User: The target is a helix-turn-helix transcriptional regulator from Listeria: MNKELMNLVGERKYTEIAKNLSISANYFGLIVTGKRTPSLEVAKEISDYFNSTVEELFFNHKSDEKTQKLTKIGGM

The starting binder is this nanobody: EVQLVESGGGLVQPGGSLRLSCAASGRTDSINNVGWFRQAPGKGRELVASIRISSGSTYYPDSVEGRFTISRDNAKRMVYLQMNSLRAEDTAVYYCAADLRIAGDDYEVYWGQGTQVTVSS

Where do they meet?

Reply: Every structure and binding outcome here is computed, not measured. Numbering is sequential along each chain, rather than by an antibody scheme.

The binder's CDR3 loop follows target residues R36 to L40 and reaches the target's Y27, F59 and C-terminal tail. In CDR2, binder R52 forms a salt bridge with target E41, and binder Y59 hydrogen-bonds to target K44. The nanobody's framework adds contacts around target E55 and F59.

User: What does S30G do in the binder's CDR1?

Reply: It is predicted to be tolerated, with essentially no change in binding. Neither serine nor glycine holds a contact with the target, and binder N33 loses its packing against target E41 at no evident cost. The starting design remains the running best.

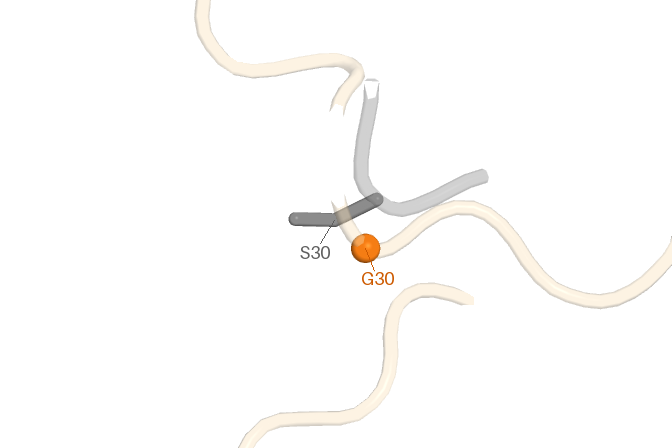
S30G, with the old side chain gray and the new orange; target residues, blue in close-ups, are too distant to appear here. The close-ups each come from a single predicted structure, whose polar contacts are dashed; the discussion ignores those that don't recur across predictions.

User: And D99H, in CDR3?

Reply: Predicted binding is weaker. D99 rests against target S39 and L40 and hydrogen-bonds to the L40 backbone. The variant cannot be placed reliably, but bulkier histidine may fit poorly where a compact carboxylate meets the main chain.

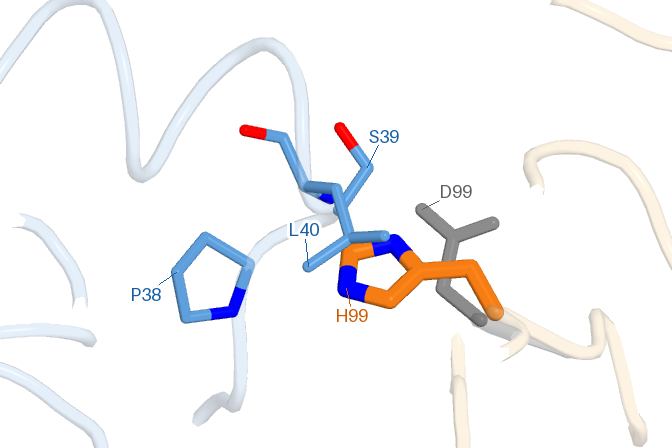
D99H laid onto the earlier pose, beside target P38, S39 and L40.

User: How about D106L, further along CDR3?

Reply: This substitution is expected to hurt. D106 lies against target R36 and hydrogen-bonds to the backbone of target T37. Leucine's side chain cannot make that bond, a plausible cause, although the variant's pose is uncertain.

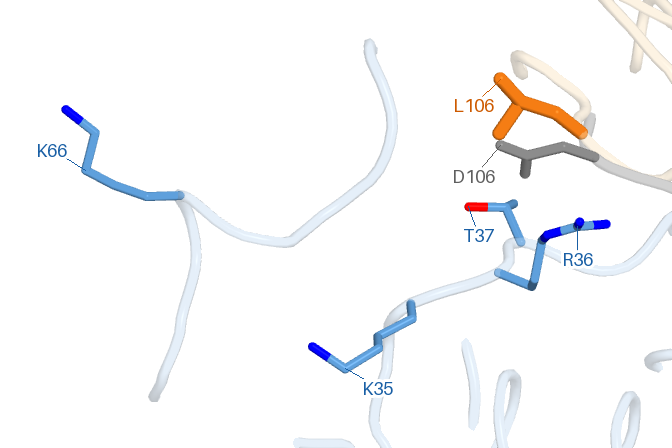
D106L with target K35, R36, T37 and K66.

User: What happens with G35E in CDR1?

Reply: It underperforms in silico. G35 only grazes target L40, and no dependable pose emerges with glutamate. A long, charged side chain may be hard to accommodate beside that hydrophobic residue.

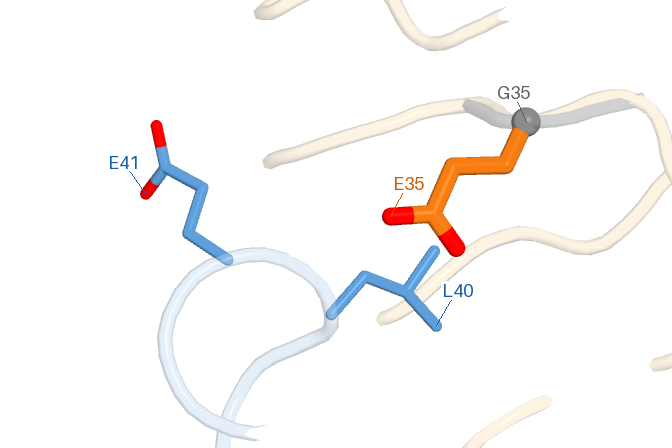
G35E overlaid on the earlier pose, near target L40 and E41.

User: What about G104D and Y110R together in CDR3?

Reply: Predicted binding is much stronger, and this variant becomes the running best. Position 104 has no lasting target contact before or after, while R110 gives up the contact Y110 makes with target G75. The binder shifts its pose, but the contacts do not explain the gain, and neither substitution can be credited alone.

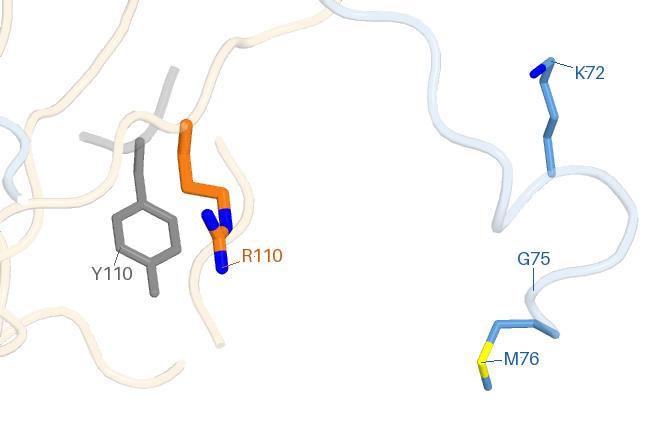
Y110R with target K72, G75 and M76.

User: On that background, what does Y107Q do in CDR3?

Reply: It is predicted to be severely damaging. Y107 pairs its backbone with that of target T37 and lies against target P38 and S39. The glutamine variant has no trustworthy pose, suggesting that the ring helps seat CDR3 on this loop.

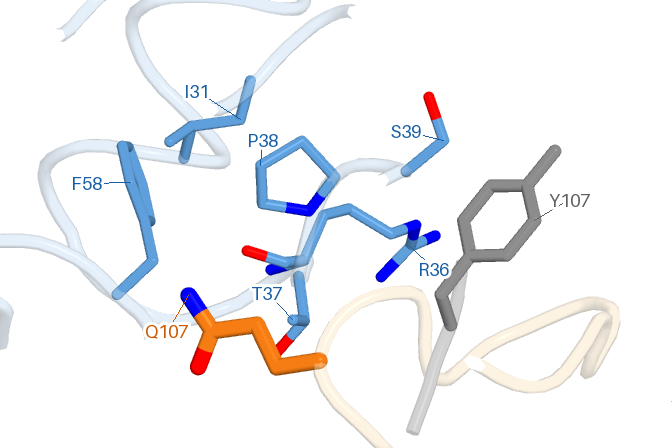
Y107Q laid onto the earlier pose, with target residues including T37, P38 and S39.

User: And N32R in CDR1?

Reply: That variant is a far poorer predicted binder. N32 just brushes target S39 and E41. Arginine might seem a natural partner for the glutamate, yet the variant finds no convincing placement, perhaps because the longer side chain crowds the interface.

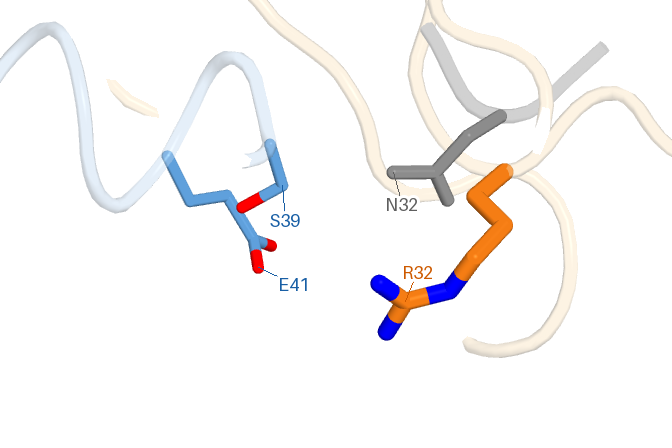
N32R beside target S39 and E41.

User: How does I53S fare in CDR2?

Reply: It underperforms the running best in silico. Neither residue keeps a target contact, so contacts offer no explanation. The pose shifts, and isoleucine may be supporting the shape of the binder's own loop.

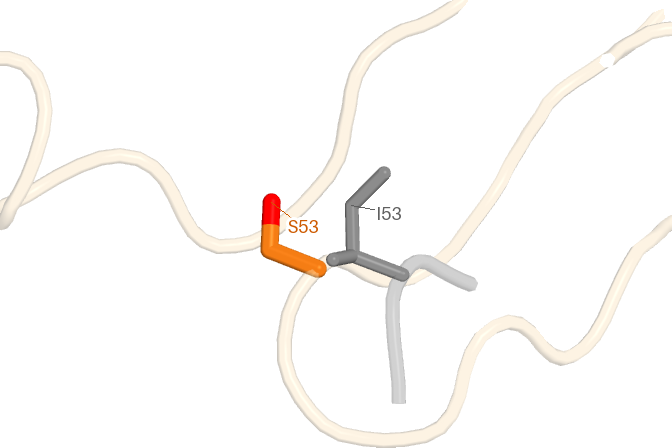
I53S, with no target residue near enough to draw.

User: What about A97L, at the base of CDR3?

Reply: It is expected to help, and joins G104D and Y110R in the running best. Alanine makes no consistent target contact, whereas leucine reaches target F59. Extra hydrophobic packing against that ring probably accounts for the gain.

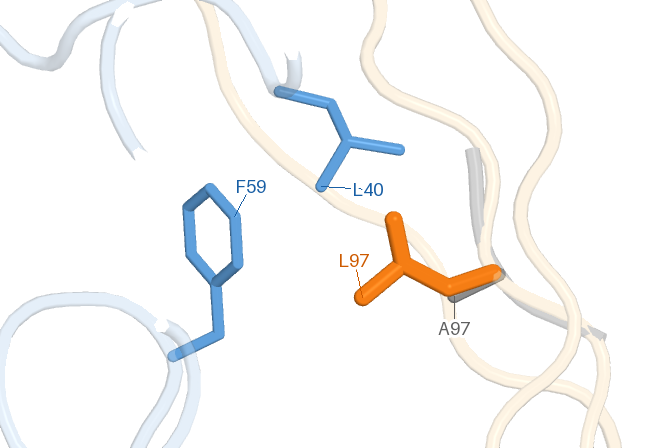
A97L with target L40 and F59, the old binder laid onto the new pose.

User: What does D106Y do?

Reply: It weakens predicted binding. Tyrosine still meets target R36 but loses the hydrogen bond to the target's T37 backbone. The pose shifts, with the binder gaining framework contacts at target V54, E55 and F59 while letting go of target K44. Both leucine and tyrosine fall short here, which suggests that aspartate's bond, and perhaps its charge beside target R36, matters more than bulk.

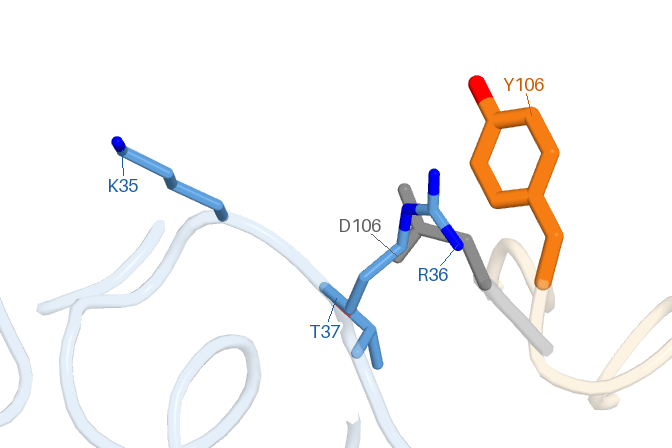
D106Y beside target K35, R36 and T37.

User: And L97Y combined with D99R?

Reply: The pair is expected to hurt badly. It replaces both the leucine touching target F59 and the aspartate bonded to the target's L40 backbone, and leaves no reliable pose. Crowding or charge reversal could be responsible, but the two substitutions cannot be separated.

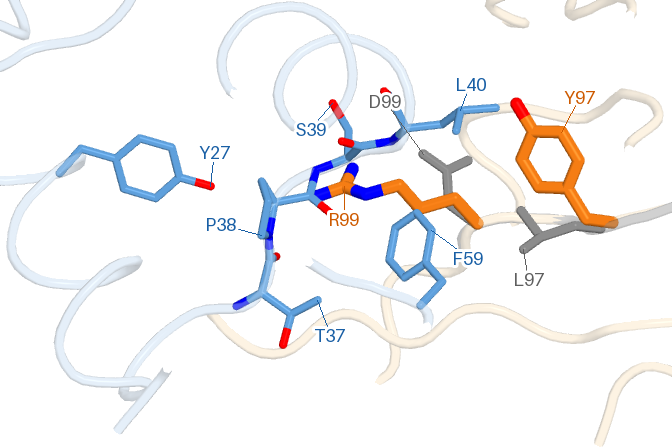
L97Y and D99R overlaid on the earlier pose, with target residues including S39, L40 and F59.

User: How does V109Y fare in CDR3?

Reply: It is predicted to be advantageous and is carried into the running best. Valine touches target F59; tyrosine keeps that contact, reaches target T37 and hydrogen-bonds to the backbone of target P38. As the pose adjusts, binder F37 meets target F59, binder Y107 settles against target T37, and binder R45 leaves target H61. Tyrosine seems suited to a spot offering both a hydrophobic surface and an available backbone group.

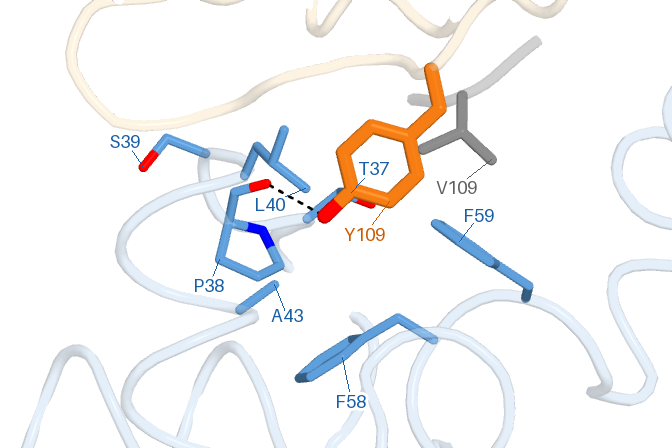
V109Y among target residues including T37, P38 and F59.

User: What happens with Y107V?

Reply: The variant is a poorer predicted binder. Valine preserves the backbone bond to target T37 and the packing along T37 to S39. Elsewhere, however, binder L47 and Y59 lose target K44, and binder D99 loses its packing against target L40, despite new framework contacts. A smaller side chain may brace the interface less well.

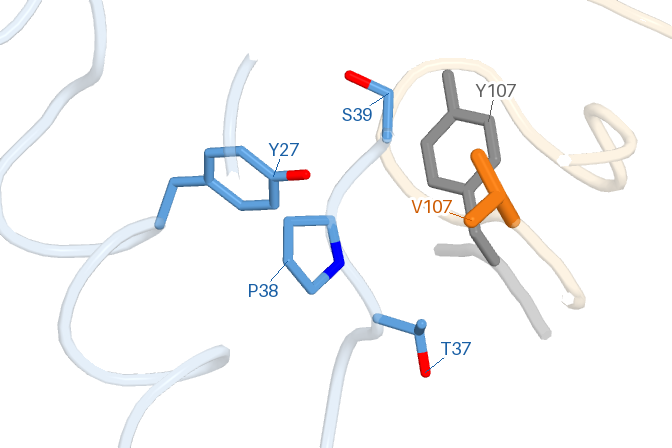
Y107V with target Y27, T37, P38 and S39.

User: And Y59R, in the binder's CDR2?

Reply: Predicted binding is about the same, so the running best keeps tyrosine. Its hydrogen bond and packing with target K44 give way to a glancing contact between arginine and target E41. That suggests the tyrosine's hold on the lysine is dispensable.

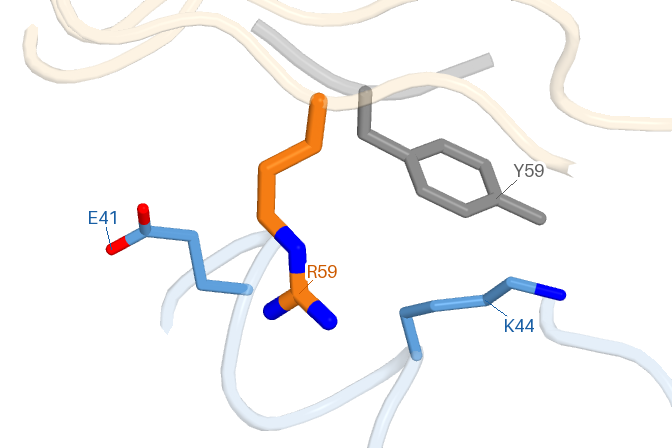
Y59R near target E41 and K44.

User: What does Y107A do?

Reply: It makes predicted binding much weaker. The backbone bond to target T37 survives, but packing along T37 to S39 disappears, as do the binder's contacts with target K44. Backbone pairing alone appears insufficient here.

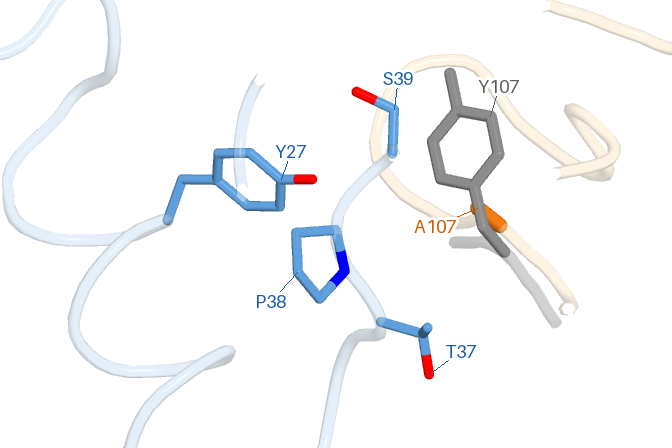
Y107A beside target Y27, T37, P38 and S39.

User: What if L97A and D104G restore two starting residues?

Reply: That variant underperforms in silico, so L97 and D104 stay. Leucine nestles against target L40 and F59, while alanine merely skims L40. Position 104 has no stable target contact either way. Lost packing is a likely cause, consistent with A97L alone, but the contribution of D104 remains unresolved.

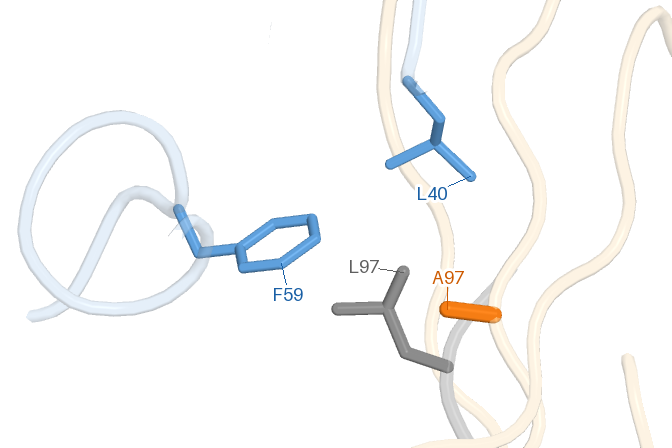
L97A with target L40 and F59.

User: And Y107Q, now with L97 and Y109 in the binder?

Reply: It is again predicted to be highly damaging. Glutamine retains the backbone bond and packing along target T37 to S39, but the pose shifts, contacts with target K44 vanish, and binder D99 stops packing against target L40. Valine loses the same contacts at less cost, so they do not fully explain the drop. A flexible, polar side chain may be an especially poor substitute for the ring.

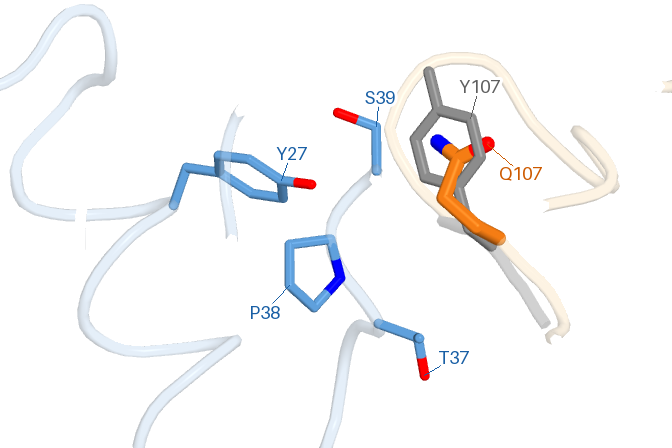
Y107Q with target Y27, T37, P38 and S39.

User: Which design is best overall?

Reply: The variant carrying A97L, G104D, V109Y and Y110R is a far better predicted binder than the start, with a confidently modelled interface. Its sequence is: EVQLVESGGGLVQPGGSLRLSCAASGRTDSINNVGWFRQAPGKGRELVASIRISSGSTYYPDSVEGRFTISRDNAKRMVYLQMNSLRAEDTAVYYCLADLRIADDDYEYRWGQGTQVTVSS

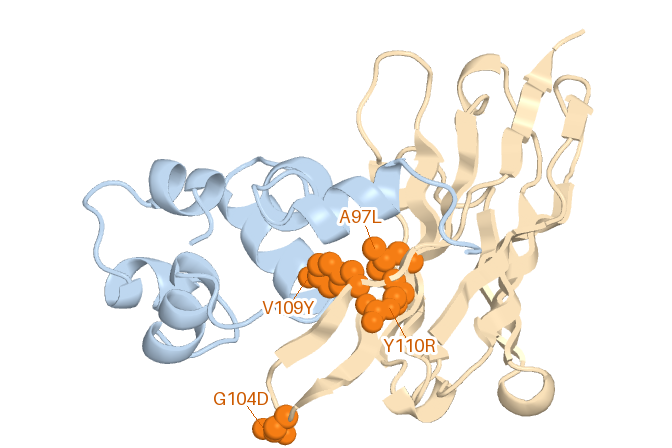
The final complex, with the target pale blue, the binder pale orange and side chains that differ from the start as orange spheres.

User: What does this target want from a binder?

Reply: The predictions favor a CDR3 that hydrogen-bonds to the target's backbone from T37 to L40 while covering the hydrophobic surface at target L40 and F59. On the binder, that means compact aspartates at 99 and 106, a tyrosine ring at 107 along the target loop, leucine at 97 for hydrophobic packing, and tyrosine at 109 for both packing and hydrogen bonding. They also favor D104 and R110 as a pair, for reasons the contacts leave open.

Binder positions 30 and 59 accept the substitutions tried. The predictions argue against replacing D99 or D106 with bulkier residues, trading the Y107 ring for a smaller or polar side chain, or placing long, charged residues at binder 32 or 35. They also prefer isoleucine to serine at binder 53, so a residue without a target contact is not necessarily free to change.